Interviewer: What is the starting design, and how does it sit? I have a 70-residue minibinder against bacterial 6-carboxy-5,6,7,8-tetrahydropterin synthase.

Target: MFRITKQFHFSASHQLLRLADDHPCKRLHGHNYIVEIELAADALDENGFVRDYHDLAAFQRYVDETLDHRHLNDVFGHDAVTAEWLAKHFFDWCRERLPETSCVRVSETPKTWAEYRP

Starting binder: GRDADGREYFAVVAKERDRYMVHLFADDDPDSVQLELPFDSEAEARRFIRENPNDLKAAADRLARERGLR

Here is the predicted structure of the unmutated complex.
Amino acid sequence: MFRITKQFHFSASHQLLRLADDHPCKRLHGHNYIVEIELAADALDENGFVRDYHDLAAFQRYVDETLDHRHLNDVFGHDAVTAEWLAKHFFDWCRERLPETSCVRVSETPKTWAEYRP
Amino acid sequence: GRDADGREYFAVVAKERDRYMVHLFADDDPDSVQLELPFDSEAEARRFIRENPNDLKAAADRLARERGLR
């Protein structure tokens, strides 16, 4: 099996309002998010690709136009926009457009990653 | 880029009632909003962020003083 990855970045804020009042993440806070999209295939195409990296341009535009510099509670309409939730959301978004989508990983801090792999 | 105080900052725009608020965060203290600035439109708020990529905090401080907010 062949795998390729590409990383994308955006800055956003959120509040995890379902948490207890004294939990730090209940307050408005921001992150510099990293999103890693993984595409996989058992065979390469006629050009030797799993998928042309340029085909992720639509995801780049989605990130730039709808997420970057925004408050994620407002963007998604709920108060549980965790890294785990985002990983699944981005997976579904990419899978509908790119059948090779195999995994999404989301980082809120340099040391922490959430992964969705069905 | 680093701002004049040697810290890196990023900003987020959120709609609050009839205004668009720019919330400023330091990379090293993202749990605390450092400054808030109101704008009449999202386009104005986003233009402010785009036009001040390396001096966001200093530019925000200047604008807040001009508006009598700080």
């Amino acid at each position: 099996m062949f795998r390729i990855t590409k990383q994308f970045h955006f800055s956003a804020s959120h509040q995890l309002l379902r948490l207890a009042d004294d939990h730090p993440c209940k307050r408005l806070h921001g992150h510099n998010y990293i999103v890693e999209i993984e595409l996989a295939a058992d065979a390469l195409d006629e050009n030797g690709f799993v998928r042309d990296y340029h085909d992720l341009a639509a995801f780049q535009r989605y990130v730039d136009e709808t997420l970057d510099h925004r408050h994620l509670n407002d963007v998604f309409g709920h108060d549980a926009v965790t890294a785990e939730w985002l990983a699944k959301h981005f997976f579904d978004w990419c899978r509908e457009r790119l059948p090779e989508t195999s995994c999404v990983r989301v980082s809120e801090t340099p040391k922490t990653w959430a992964e969705y792999r069905p | 880029g680093r701002d004049a105080d040697g810290r890196e900052y990023f900003a987020v725009v959120a709609k609050e009632r009839d205004r668009y608020m720019v919330h400023l965060f330091a990379d090293d203290d993202p749990d605390s909003v450092q400054l808030e600035l109101p704008f009449d439109s999202e386009a104005e708020a986003r233009r402010f962020i785009r036009e001040n990529p390396n001096d966001l905090k200093a530019a925000a401080d200047r604008l807040a003083r001009e508006r009598g907010l700080r």

Designer: The binder's first strand makes backbone hydrogen bonds to target His69 and lays Phe10 and Val12 on the neighbouring surface. Its second strand covers target Leu28, and its first helix faces target Asp68, His69 and Arg70. All structures and outcomes here are computed predictions, plausible but unverified by measurement. Each step builds on, and is compared with, the best design so far, the incumbent.

Interviewer: F10L changes the first-strand phenylalanine resting on target Ser11, Gly30, His31 and Asn32. Is binding tighter or looser?

Designer: Looser, in the prediction, and no reliable pose emerges. Leucine is still hydrophobic, but probably cannot cover this patch as a flat ring does.

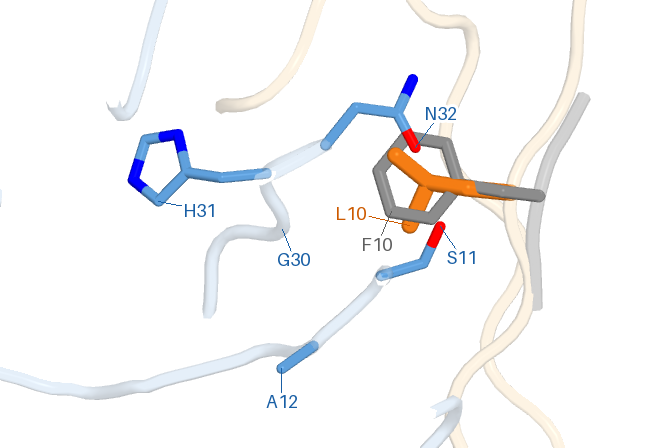
F10L, old side chain gray and new orange, with target Ser11, Gly30, His31 and Asn32 in blue. Throughout, dashed lines are the polar contacts of just the one model drawn; the text counts only contacts that most of the models share.

Interviewer: F10T replaces the same ring, while H23L changes a second-strand histidine touching target Leu28. Does the pair hurt binding?

Designer: Yes, predicted binding suffers badly, and the binder's placement is uncertain. Losing the ring again is a plausible cause, though the two effects cannot be separated.

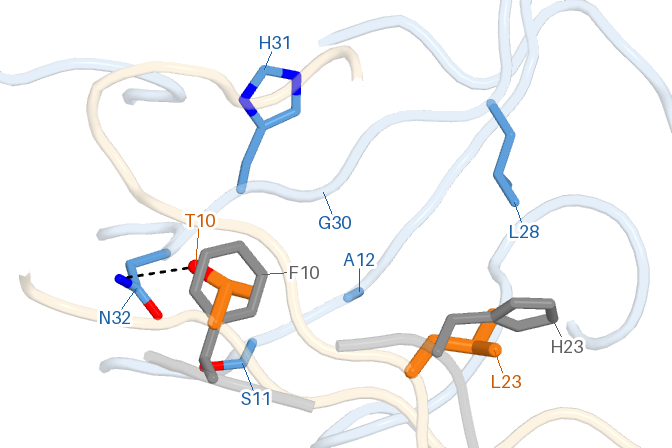
F10T and H23L near target Ser11, Leu28, Gly30, His31 and Asn32.

Interviewer: Binder Val12 nestles among target Ala12, Ser13, His69, Arg70 and His71. Should I prioritize V12L, together with H23Q over target Leu28?

Designer: No, computed binding falls steeply, with no dependable pose. Leucine may crowd the valine's site, and glutamine may cover target Leu28 poorly.

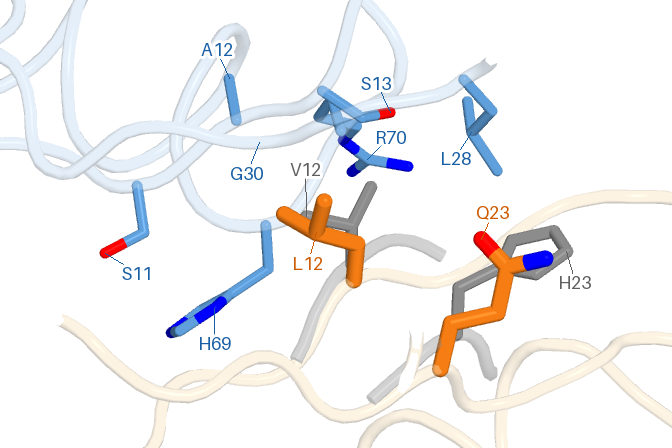
V12L and H23Q near target Ala12, Ser13, Leu28, His69 and Arg70.

Interviewer: V12Y replaces that valine, and D31A changes a loop aspartate that grazes target Arg27, Leu28 and His29. What is the expected effect?

Designer: Greatly diminished binding is expected. There is no trustworthy pose to inspect, but tyrosine may be too bulky beside the paired backbones. The loop mutation could also contribute.

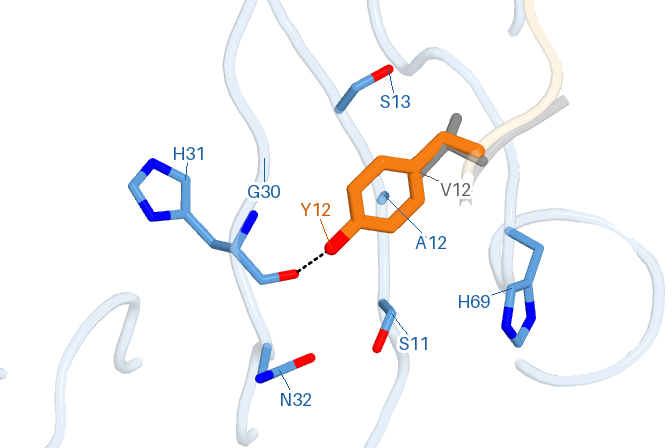
V12Y among target Ser11, Ala12, Ser13 and His69.

Interviewer: R46L changes a helix arginine that hydrogen-bonds to the backbone of target Asp68 and lies near target Arg70. Tighter or looser?

Designer: Much tighter, as modelled, and this becomes the incumbent. Leu46 packs against target His69 and Arg70, and binder Val13 gains a backbone hydrogen bond to target His71, although some packing elsewhere is lost. The likely benefit is trading repulsion between positive charges for nonpolar contact.

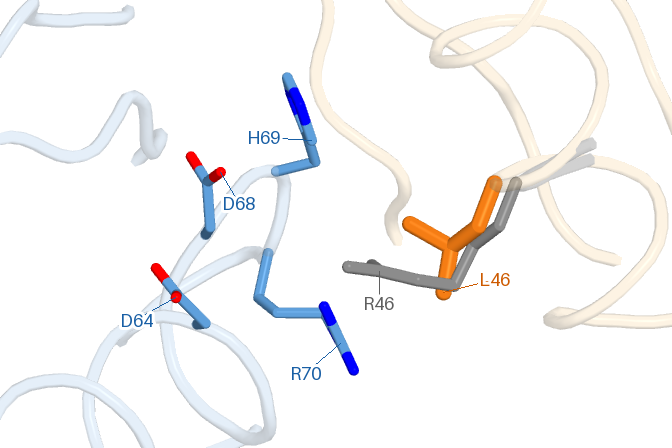
R46L beside target Asp64, Asp68, His69 and Arg70.

Interviewer: With Leu46 kept, F10Q changes the ring by target Gly30 and His31, and V12Y the valine on target Ala12, Ser13 and His69. Do they hurt?

Designer: Yes, predicted binding suffers severely, and no pose is convincing. The improved helix apparently cannot make up for altering both first-strand packing residues.

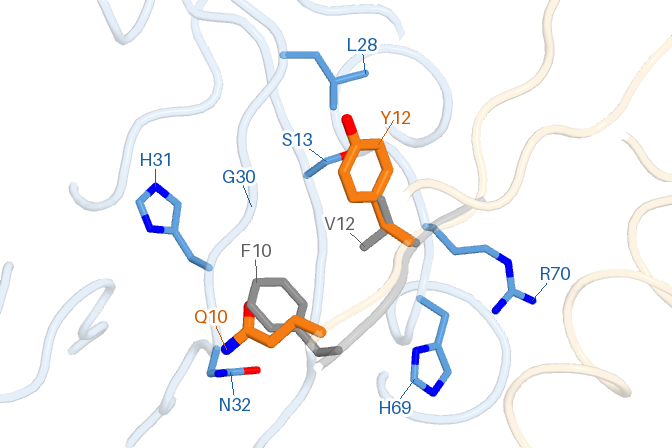
V12Y and F10Q, laid onto the earlier design's pose, near target Ser13, Gly30, His31 and His69.

Interviewer: V12E puts a charge at that valine's site, and F25V shrinks the second-strand ring lying on target Leu28, His29 and Gly30. Is this a priority?

Designer: No, computed binding drops sharply, leaving the placement unresolved. Burying a carboxylate and removing an aromatic surface could each be costly.

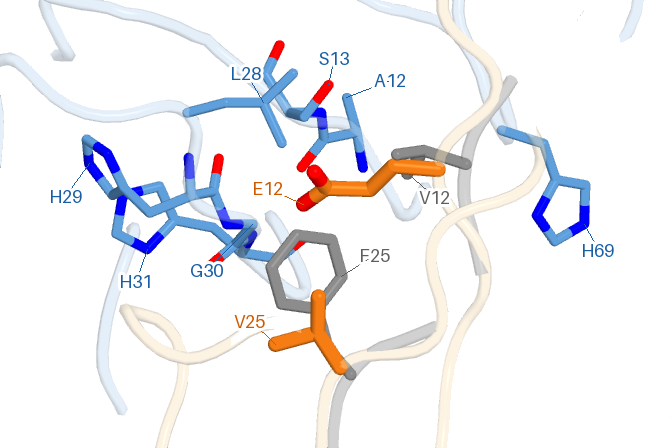
V12E and F25V, laid onto the earlier design's pose, near target Ala12, Ser13, Leu28 and His29.

Interviewer: At the same two sites, what should I expect from V12A with F25Y?

Designer: Binding is expected to diminish greatly, again without a reliable pose. Alanine may leave a gap, while tyrosine's hydroxyl may lack room or a partner.

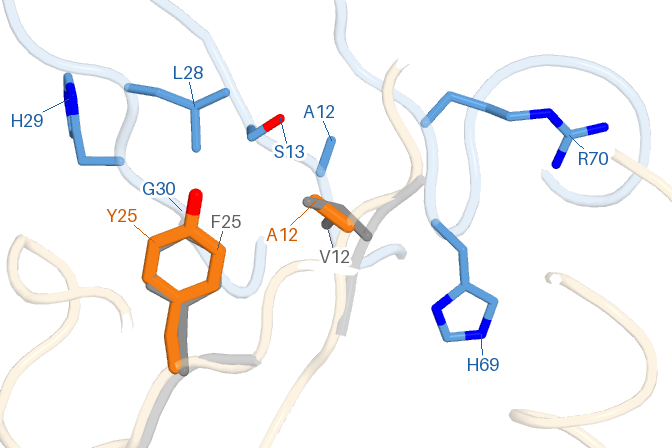
V12A and F25Y, laid onto the earlier design's pose, near target Ser13, Leu28, His29 and His69.

Interviewer: P30A changes a loop proline whose backbone hydrogen-bonds to target Gly30, and R50Y a helix arginine near target Arg70. Tighter or looser?

Designer: Neither; it is predicted to bind about as well, so the incumbent stays. Ala30 keeps the backbone bond and adds packing on target Gly30, while Tyr50 leans on target His69. These contacts do not explain the absence of a gain.

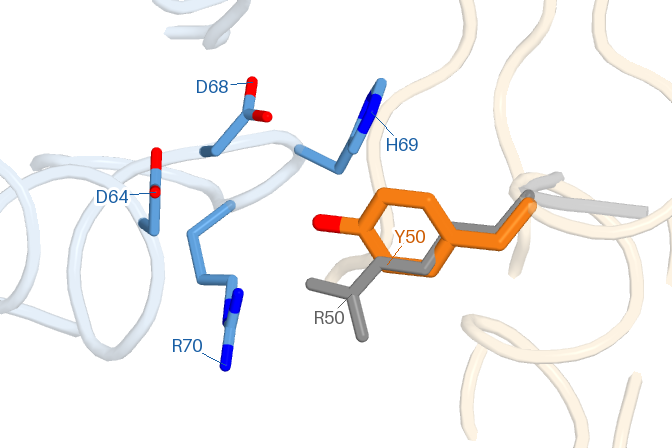
R50Y beside target Asp64, Asp68, His69 and Arg70.

Interviewer: E42D shortens the helix glutamate that forms a salt bridge with target Arg70. Does it hurt?

Designer: No, it is essentially neutral in the prediction, and the incumbent keeps Glu42. Aspartate makes the same bridge, suggesting that charge matters more here than reach.

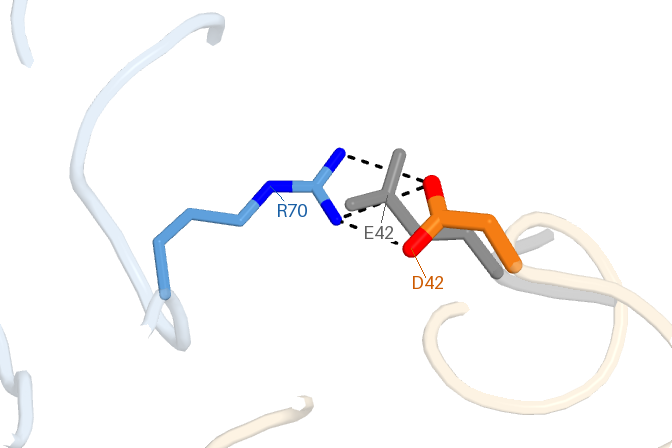
E42D beside target Arg70.

Interviewer: Should I prioritize F25Y, at the ring over target Leu28, His29 and Gly30, with E42L, at the acid paired with target Arg70?

Designer: No, modelled binding falls a long way, and the pose is uncertain. Leucine cannot form the salt bridge. Tyr25 has now appeared in two poor variants, but never alone, so its share is unclear.

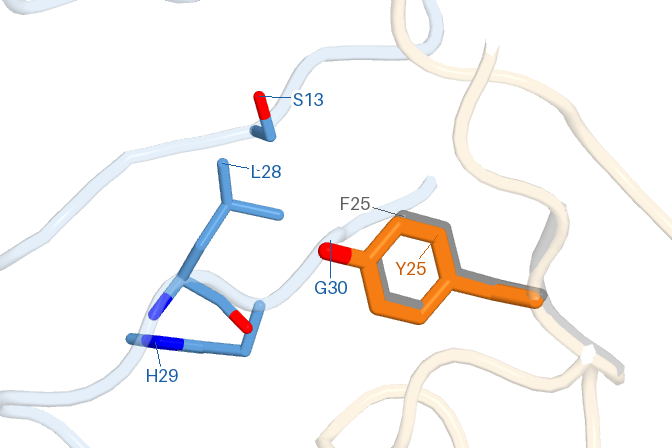
F25Y, laid onto the earlier design's pose, near target Ser13, Leu28, His29 and Gly30.

Interviewer: A14R changes a first-strand alanine touching target His71, and D29E a loop residue with no lasting target contact. What is the expected effect?

Designer: Enhanced binding is expected, and both mutations join the incumbent. Arg14 still packs against target His71 and reaches target Asp74 for a salt bridge, while Glu29 stays unengaged. The bridge is a plausible explanation, though neither mutation is isolated and nearby contacts shift too.

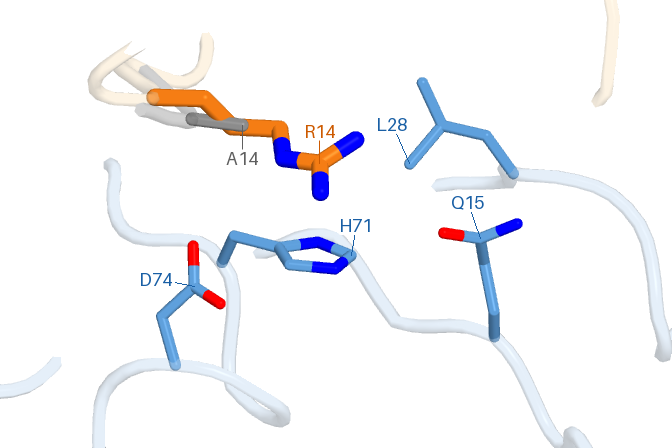
A14R near target Gln15, Leu28, His71 and Asp74.

Interviewer: F25M changes the ring now on target Ser13, Leu28 and His29, and P30T the proline hydrogen-bonded to target Gly30. Tighter or looser?

Designer: Much looser, by prediction. Met25 touches the same residues, but Thr30 loses the backbone bond, and new contacts from binder Glu8 and Arg50 do not compensate. A loosened loop, a flexible chain replacing a rigid ring, or both may be responsible.

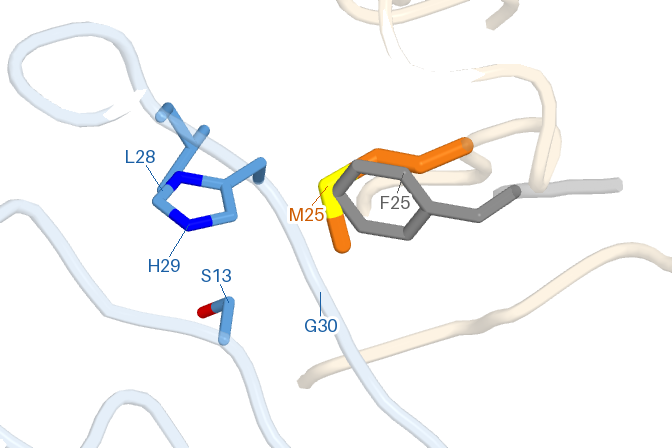
F25M against target Ser13, Leu28, His29 and Gly30.

Interviewer: R14Y replaces the arginine meeting target His71 and Asp74, and L46E the leucine on target His69 and Arg70. Does that hurt?

Designer: Yes, computed binding suffers heavily. Tyr14 hydrogen-bonds to target Ser13 and touches target Leu28 and His71, while Glu46 forms a salt bridge with target Arg70. Presumably these are worth less than the leucine's packing and the arginine's bridge together.

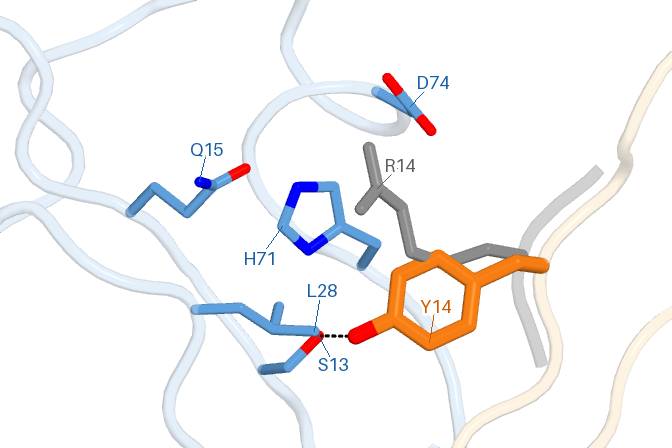
R14Y near target Ser13, Leu28, His71 and Asp74.

Interviewer: D27K changes a loop aspartate hydrogen-bonded to target Asn32, and E42R the partner of target Arg70. Should I prioritize these charge reversals?

Designer: No, predicted binding falls sharply. Lys27 only brushes target Asn32. Arg42 hydrogen-bonds to the backbone of target Asp68 but presses against the like-charged target Arg70, and binder Leu46 and Ile49 lose packing. Repulsion and the lost loop bond may both count.

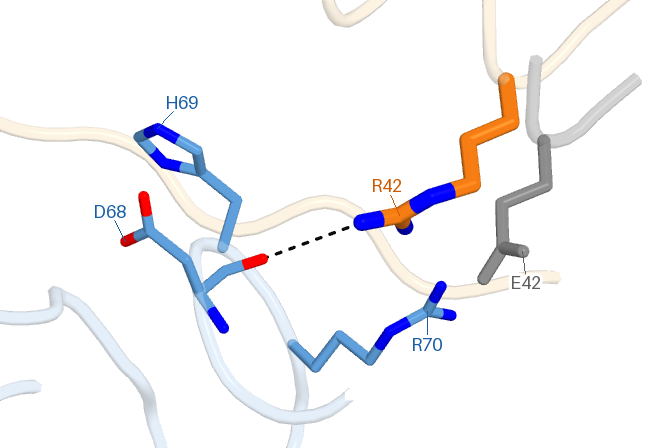
E42R beside target Asp68, His69 and Arg70.

Interviewer: V13S changes a first-strand valine whose backbone pairs with target His69, and H23I a histidine now just skimming target Leu28. What do you expect?

Designer: Stronger binding is expected, and both are carried forward. Binder Ser13 keeps the backbone bond, and Ile23 settles against target Leu28. Isoleucine suits both a strand and a nonpolar neighbour, which may explain the gain, but the serine could contribute.

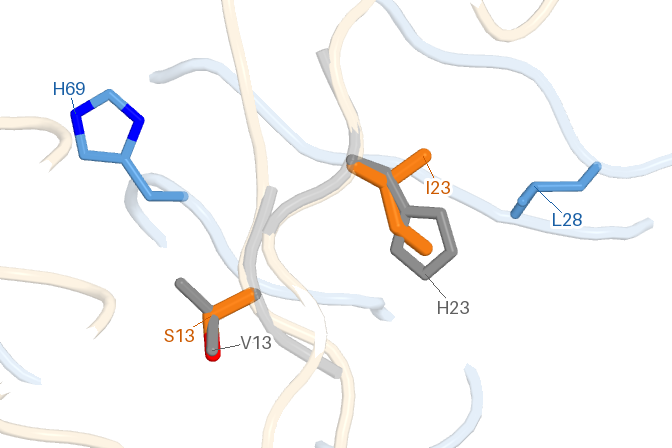
V13S and H23I with target Leu28 and His69.

Interviewer: D27I replaces the aspartate bonded to target Asn32, and I49Y a helix isoleucine resting on target His69. Tighter or looser?

Designer: Far looser, as modelled. Ile27 hardly reaches target Asn32, while Tyr49 still contacts target His69. The missing hydrogen bond is a suspect, as with D27K, although tyrosine's bulk may also matter.

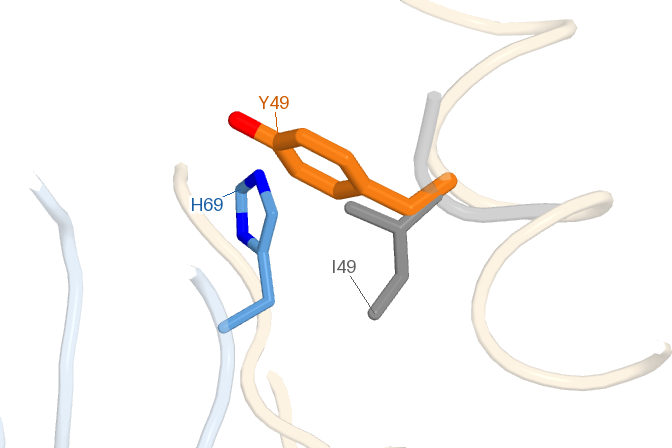
I49Y beside target His69.

Interviewer: F25V comes alone here, at the ring covering target Ser13, Leu28 and His29. Does it hurt?

Designer: Yes, predicted binding suffers greatly. Val25 makes no sustained contact with the target, probably because it is too short. This step ties the loss directly to replacing Phe25.

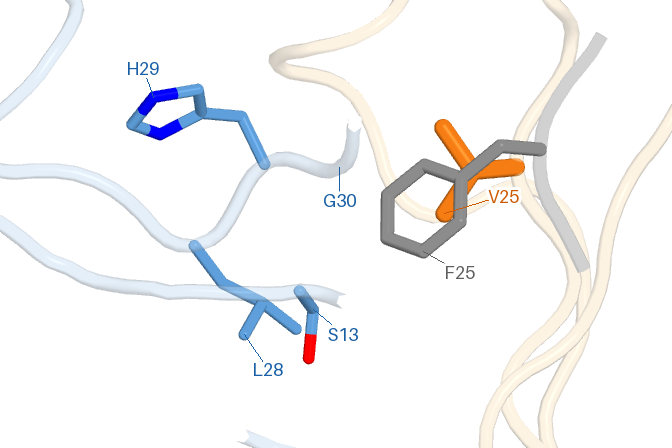
F25V near target Ser13, Leu28, His29 and Gly30.

Interviewer: F25T changes that same ring, and K15R a first-strand lysine with no persistent target contact. Should I prioritize them?

Designer: No, computed binding falls steeply. Arg15 remains unengaged, and Thr25 only grazes target Leu28 and Gly30. Binder Asp27 and Pro30 lose their hydrogen bonds, despite new contacts elsewhere. As with valine, a short side chain seems unable to stand in for the ring.

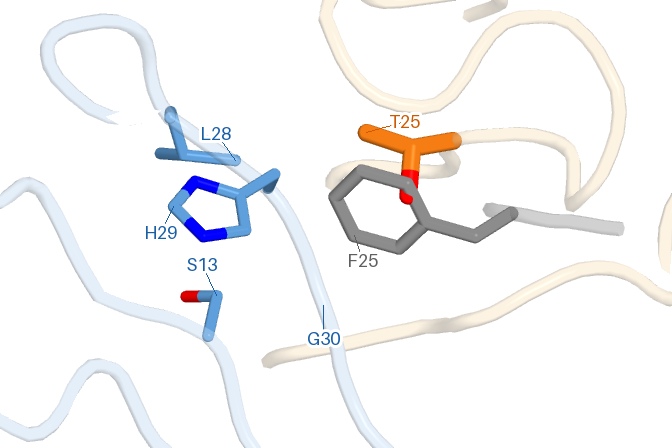
F25T near target Ser13, Leu28, His29 and Gly30.

Interviewer: Which design is best overall?

Designer: The incumbent carrying V13S, A14R, H23I, D29E and R46L. It is predicted to bind far better than the start, with a confidently modelled interface.

Final binder: GRDADGREYFAVSRKERDRYMVILFADDEPDSVQLELPFDSEAEALRFIRENPNDLKAAADRLARERGLR

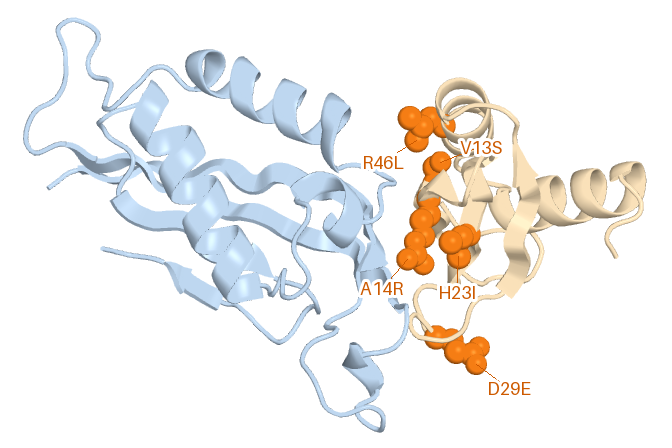
The final complex, target pale blue and binder pale orange, with side chains that differ from the start as orange spheres.

Interviewer: What does this target want from a binder?

Designer: The predictions favor a strand whose backbone pairs with target His69, with Phe10 over target Gly30 to Asn32 and a compact Val12 against target Ala12 and Ser13. On the second strand they favor Phe25 and a nonpolar Ile23 over target Leu28, though Ile23 appears only alongside binder Ser13. The binder's loop is best left hydrogen-bonded to the target through Asp27 and the backbone at position 30.

Around target Arg70, they favor an acid at binder position 42 and leucine at 46, the clearest single gain, with Ile49 on target His69. Binder Arg14 suits the site by target His71, but its bridge to target Asp74 is absent from the final model.

They argue against replacing either phenylalanine and, less directly because those mutations come in pairs, against resizing or charging Val12, removing the acids at binder positions 27 and 42, or putting glutamate at 46.